The target was a septum formation-related domain-containing protein from Actinomycetes.

Target sequence: MSDGETNESAVVPCSEPHGYEVYHEFELADGEFPGSEAIQEEVLDKCVPEFGTFVGLAYEESSLDLTWYEPTQESWDSGNDRLVQCLVLDPAGDVEGSLEGAAR

Starting nanobody, numbered sequentially along the chain: QVQLAETGGGLVQPGGARTLSCAASESTFGRVSMGWYRQAPGKPRELVAEISFLKKKNYGDSLKGRFTISRDNAANTVNLQMNNLAPEDTALYYCNALLPEDGRLRHYWGQGTQVTVSS

Modelled complex:
């Protein structure tokens, strides 16, 4: 529970400015480190559709942007890190409150 | 630390075209959004164009479809094709990269490249 995975990146009070929001997470399959191209394909399959659900407007039509955090070779090997975090952000700057349902 | 290098500025005649290019140092942190802003003397810096790593494009309101942004992710470069240039396009053009860091968004800027459209 206190491992930090589930809470640390999301602990920014809604009343304070923040630059991005985790809106979805998934784990990559065990095995060899897949590399950046393979991870990008998983992001297209899993982050992009969930953006539309979360924001209320498809990624390609939105003024908001999408990026992600992914494992590094080191965190994969030594930390058993398999986590991809899908991030939504407003390129105009930090926001207060959630971007859920922003429909823009 | 991300470093950005712009090329392609200079003097151009009205109605002309110019391509600006920006090369970014290798950055794997958060797959950056990149773009172009411009600033004319006495005016605030304004968005010209932005392109996400997944190649979604946003343009500033005043460009009227004359500018096109593109990126080459393998080369970590972003290009801005500017067509039908007019004197009001005279400005210092800055390459920009936008990274999520420590709960915030951080802009990284190049030194800028001047585009001057002489009437």

All structures and binding outcomes described here were predicted rather than measured.

## Trial 1

The mutation F53V replaced a CDR2 phenylalanine that lay against the target's W68. The variant ranked better and became the parent sequence, the best design so far and the basis for further mutations. V53 still met W68, while the binder's R31 lost its contact with that ring and its salt bridge to target E70. These contacts did not explain the gain.

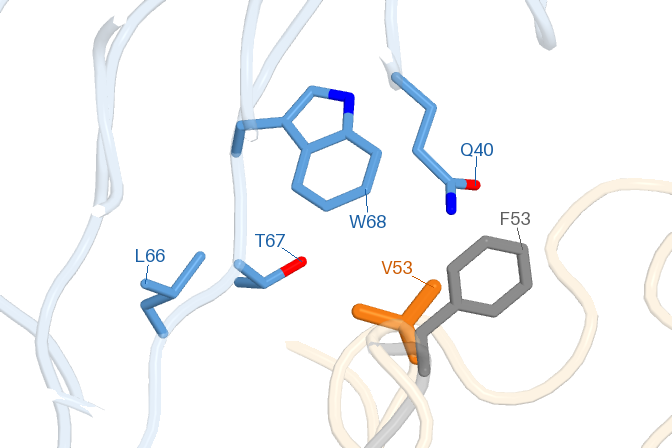
F53V is shown near target Q40, T67 and W68, with the old side chain gray, the new one orange and target residues blue. These views use one predicted model apiece and draw its polar contacts as dashes; a bond that most other predictions lack is treated as absent in the text.

## Trial 2

D102G+G103D+L105N altered CDR3, where D102 grazed the target, G103 hydrogen-bonded to target G19 and Y20, and L105 rested on G19 and L89. Predicted affinity decreased sharply, and the parent sequence was retained. The backbone bond to Y20 moved to G102, while N105 kept the leucine's packing. Moving the glycine may have unsettled the loop, although no mutation was isolated.

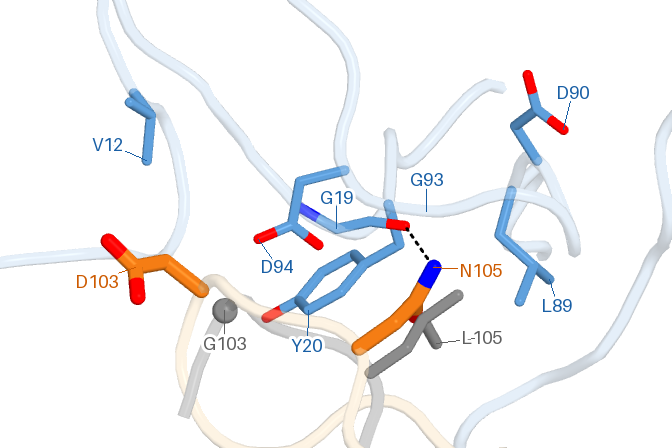
L105N and G103D are shown with target G19, Y20, L89 and D94.

## Trial 3

Before G30I+P100I+G103D, G30 had no stable partner, P100 touched target Y20 and Y69, and G103 bonded to G19 and Y20. The combination ranked higher and was carried forward. I30 now covered target T67 and Y69, I100 stayed on Y20, and D103 both packed against and hydrogen-bonded to Y20. Added nonpolar contact with the target's strand plausibly helped, but the credit could not be divided.

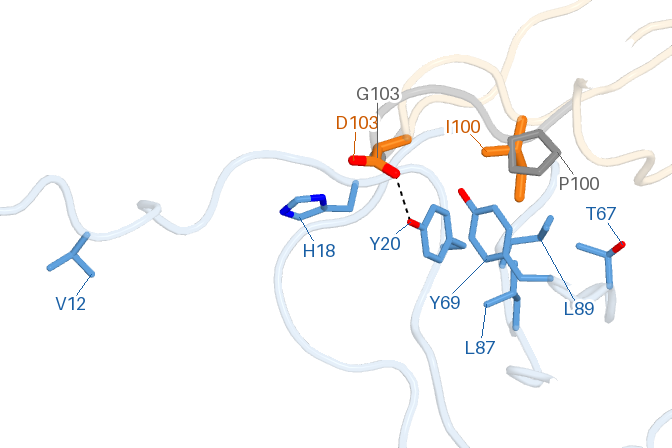
G103D and P100I appear beside target Y20, T67 and Y69.

## Trial 4

R31H+L98I+L105N changed R31, whose backbone bonded to target T67, L98, which touched P91, and L105, which spanned G19, L89, P91 and G93. This design was predicted to bind more weakly and was dropped. H31 and I98 preserved their contacts, but N105 packed only against G93 and exchanged a bond to target D94 for one to D90. A poorer fit around this target loop may have contributed.

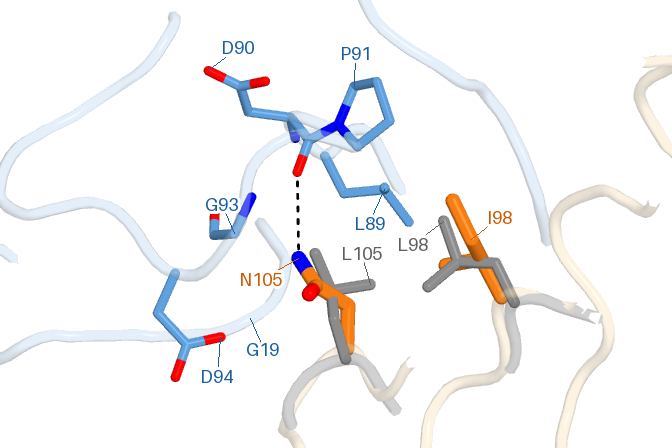
L105N and L98I are drawn with target L89, D90, P91 and G93.

## Trial 5

L98D+R104Y+L105N replaced both leucines that touched target P91, along with the arginine that formed a salt bridge to D94. The variant ranked far lower and was discarded. All three new residues made only glancing contact. Losing nonpolar packing and charge pairing together probably loosened CDR3.

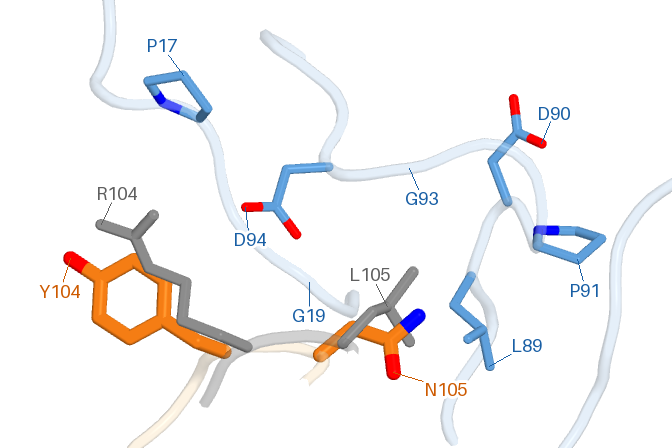
L105N and R104Y are shown near target P17, G19, P91 and D94.

## Trial 6

In I30V+V53N+L54Y, the outgoing I30 touched target T67 and Y69, V53 touched W68, and L54 occupied a pocket formed by Q40, V43, L44, Y59, L66 and W68. The set was computed to be strongly unfavorable and was not kept. V30 and N53 retained their packing, whereas Y54 reached target V48 but lost V43 and L66. The rigid ring may have fitted this largely hydrophobic pocket less well than leucine.

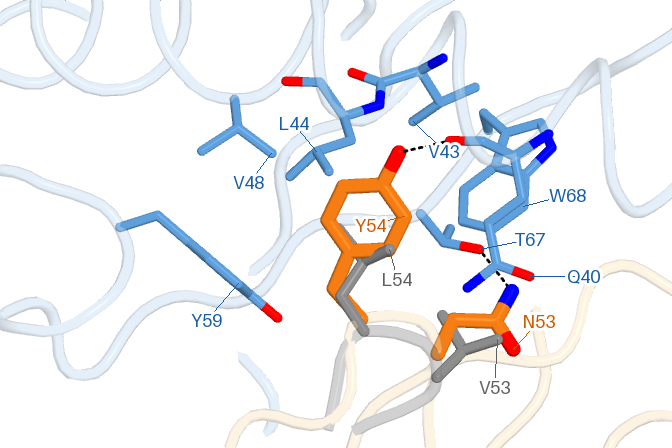
L54Y and V53N appear with target V43, L44, V48, Y59 and W68.

## Trial 7

L105N alone replaced the leucine lying across target G19, L89, P91 and G93. Predicted affinity was essentially unchanged, so the parent sequence stood. N105 gave up packing with P91 and G93 but hydrogen-bonded to the backbones of G19 and D90, apparently an even exchange. The earlier losses involving L105N therefore probably depended on the accompanying mutations.

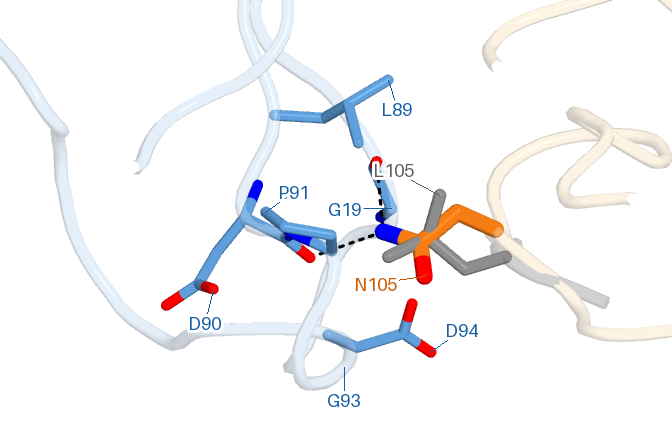
L105N is shown among target G19, L89, D90 and D94.

## Trial 8

V53L+K56R+L105N combined that mutation with two in CDR2. V53 touched target W68, while K56 bonded to the backbones of Y59, S62 and L64, lay along Y59 and E60, and paired with D65. Predicted to bind more tightly, this variant became the parent sequence. L53 and R56 kept the same partners, and N105 again bonded to target G19 and D90. Arginine's broad charged group may have suited the backbone carbonyls better, or leucine may have covered W68 more fully, but neither was tested alone.

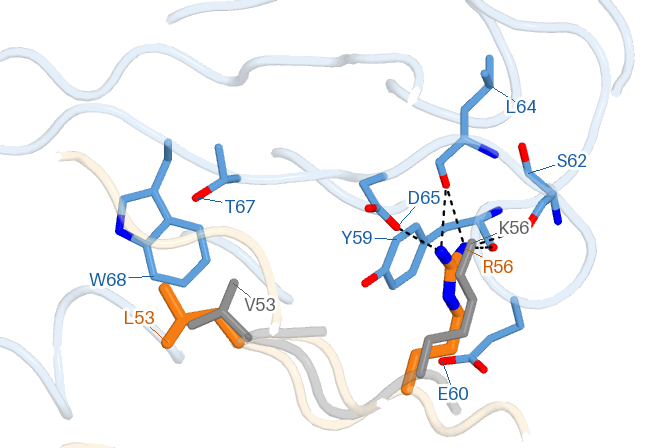
K56R and V53L are drawn beside target Y59, S62, L64, D65 and W68.

## Trial 9

L54Y+N105T+H107S changed the pocket leucine, the asparagine bonded to target G19 and D90, and a histidine bonded to the backbone of P91. It ranked much worse and was set aside. Y54 lost target Q40, V43, L66 and W68, T105 lost the G19 and D90 bonds, and S107 found no lasting partner. Either the pocket or the loop losses could have been responsible.

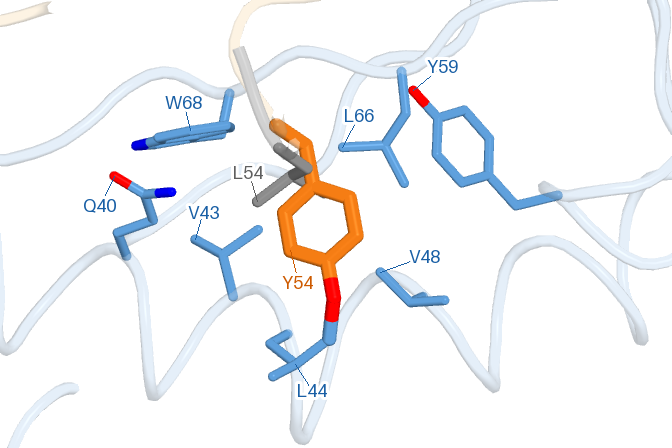
L54Y is shown with target V43, L44, V48, Y59 and W68.

## Trial 10

L98V shortened the CDR3 side chain resting on target P91. Predicted affinity decreased, and leucine was retained. V98 made no persistent contact, and the binder's N105 lost its bond to target G19 and its packing with L89. Valine was probably too short to reach the proline ring.

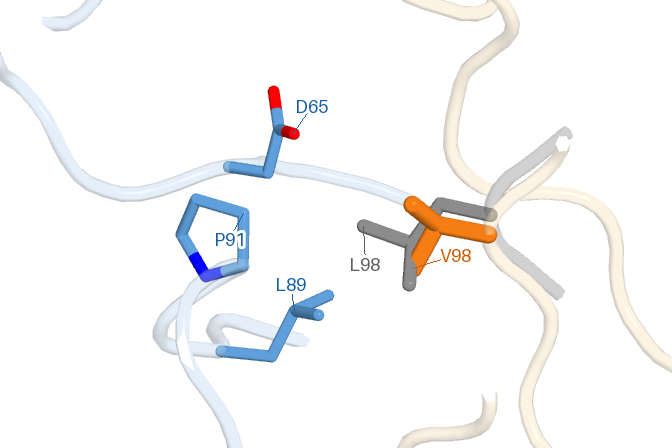
L98V appears near target D65, L89 and P91.

## Trial 11

D102W replaced an aspartate that only brushed target Y20 and Y69. The variant ranked about the same and was not adopted. W102 merely skimmed Y20, suggesting that this side chain lay too far toward the edge of the interface for added bulk to matter.

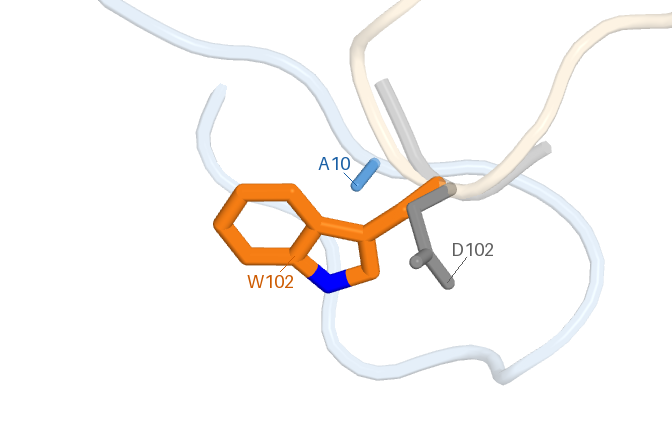
D102W is drawn with target A10.

## Trial 12

I30R+L53I+N105L altered the residues touching target T67 and Y69, W68, and G19 and D90, respectively. The design was predicted to bind far more weakly and was rejected. R30 left T67 and Y69 for W68 and a salt bridge with E70, while the binder's R31 and V32 both lost T67. I53 kept W68, and L105 kept its packing without the asparagine's side-chain bonds. Since leucine and asparagine had been comparable at 105, displacement of CDR1 seemed a likelier cause.

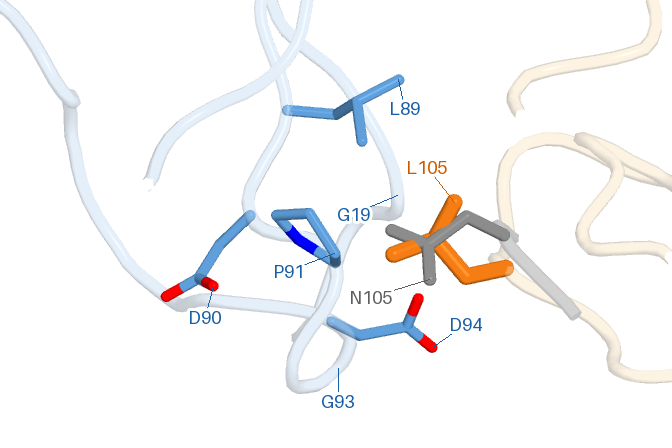
N105L is shown beside target G19, L89, D90 and G93.

## Trial 13

I100G removed a side chain that contacted target Y20 and L89. The mutation was computed to be highly unfavorable, and isoleucine stayed. G100 offered only a backbone bond to Y20, and the binder's D103 lost target V12 while N105 lost L89 and D90. Glycine probably both uncovered a hydrophobic patch and made CDR3 more flexible.

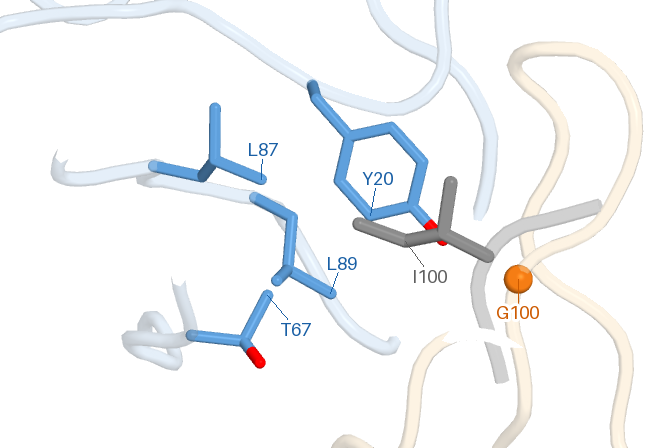
I100G appears with target Y20, T67, L87 and L89.

## Trial 14

R56D reversed the charge of the residue that paired with target D65 and bonded to the backbones of Y59, S62 and L64. A large decrease in predicted affinity followed, leaving the parent sequence in place. D56 retained only packing with Y59. Aspartate cannot donate the same hydrogen bonds, and it was probably repelled by target D65 and E60.

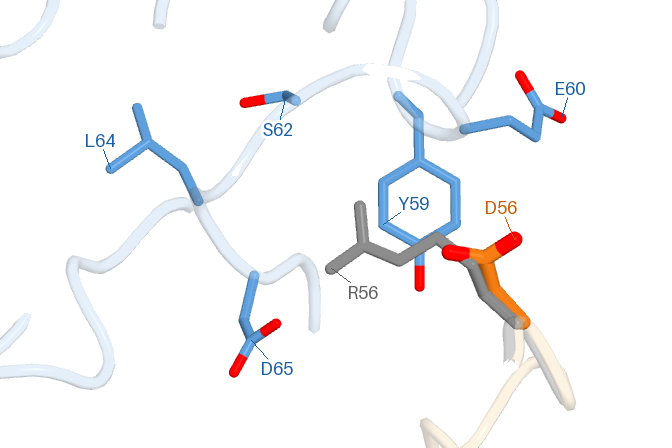
R56D is drawn among target Y59, E60, S62, L64 and D65.

## Trial 15

L54W+D102W+R104H replaced the pocket leucine, the peripheral aspartate and the arginine paired with target D94. The combination ranked far lower and was dropped. W54 gained target V48 but lost Q40, L44 and Y59, H104 formed no salt bridge, and W102 remained marginal. Because D102W alone had been neutral, a crowded pocket, the lost charge pair or both were the likely causes.

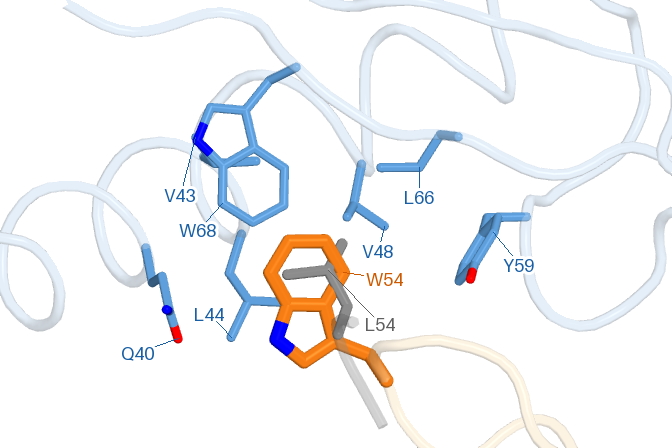
L54W is shown near target V43, V48, L66 and W68.

## Trial 16

V32W+L54S+L98M changed V32, which lay on target D65, T67 and L89, together with the pocket leucine and the leucine on P91. Much weaker binding was predicted, and none was kept. W32 had no stable contact, the binder's I30 lost target T67 and Y69, and S54 reached only Y59, although M98 held P91 and added L89. Tryptophan may have pushed CDR1 away while serine left the pocket underfilled.

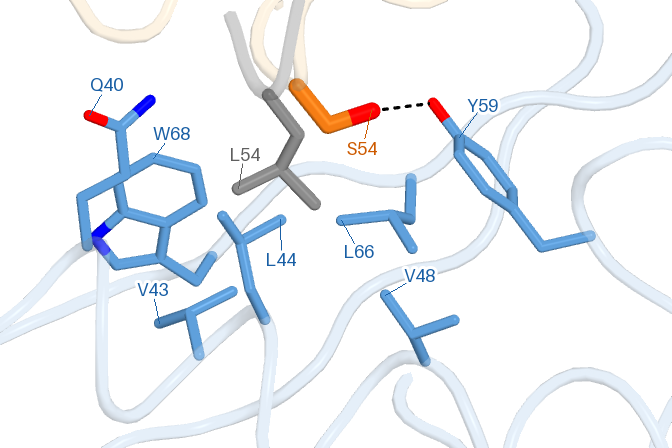
L54S appears beside target V43, L44, Y59 and W68.

## Trial 17

I30L exchanged the isoleucine on target T67 and Y69 for its isomer. The change was computed to be roughly neutral, and the parent sequence remained. L30 kept both partners and added W68, while the binder's framework residue N73 lost its bond to target Q40. Either aliphatic side chain apparently suited this surface.

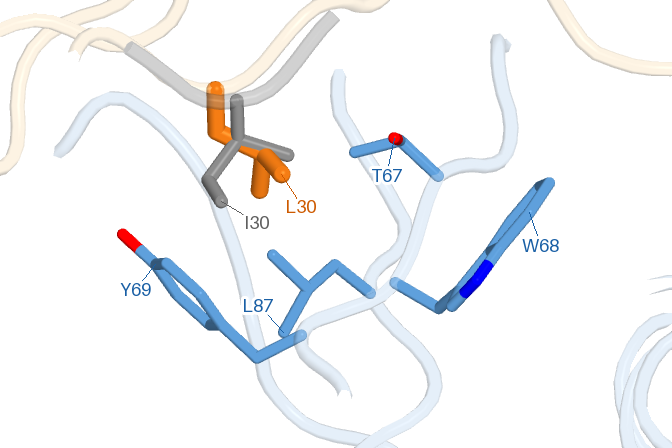
I30L is drawn with target T67, W68, Y69 and L87.

## Final design and target preferences

The best design came from trial 8 and carried G30I+F53L+K56R+P100I+G103D+L105N. It ranked far better than the starting nanobody, and its interface was predicted with confidence.

Final sequence: QVQLAETGGGLVQPGGARTLSCAASESTFIRVSMGWYRQAPGKPRELVAEISLLKRKNYGDSLKGRFTISRDNAANTVNLQMNNLAPEDTALYYCNALLIEDDRNRHYWGQGTQVTVSS

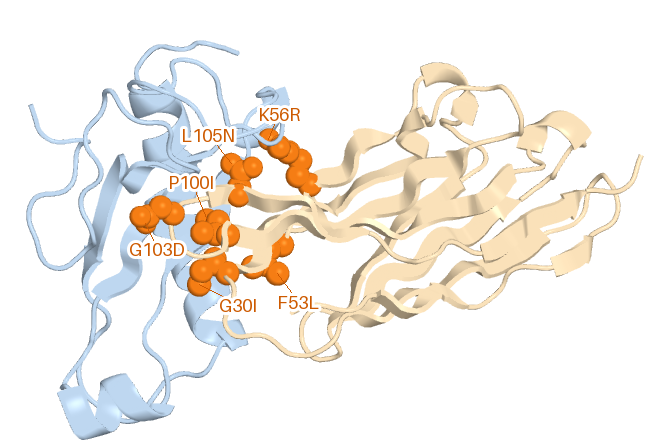
The final complex is shown with the target pale blue, the binder pale orange and the side chains that differ from the start as orange spheres.

The predictions favored aliphatic binder side chains of moderate size on the target's nonpolar surfaces: isoleucine or leucine at 30 over T67 and Y69, V32 beside T67 and L89, L53 on W68, L54 in the pocket between helices and strand, L98 on P91, and I100 on Y20 and L89. They also favored positive charge opposite the target's acidic residues, with binder R56 engaging D65 and the nearby backbone, and R104 and R106 pairing with D94. Binder position 105 accepted leucine or asparagine, and 102 tolerated tryptophan.

Single mutations argued against a negative charge at binder position 56, glycine at 100 and the shorter valine at 98. Aromatic residues or serine at 54, arginine at 30, tryptophan at 32 and loss of R104 also appeared unfavorable, although that evidence came only from combined mutations.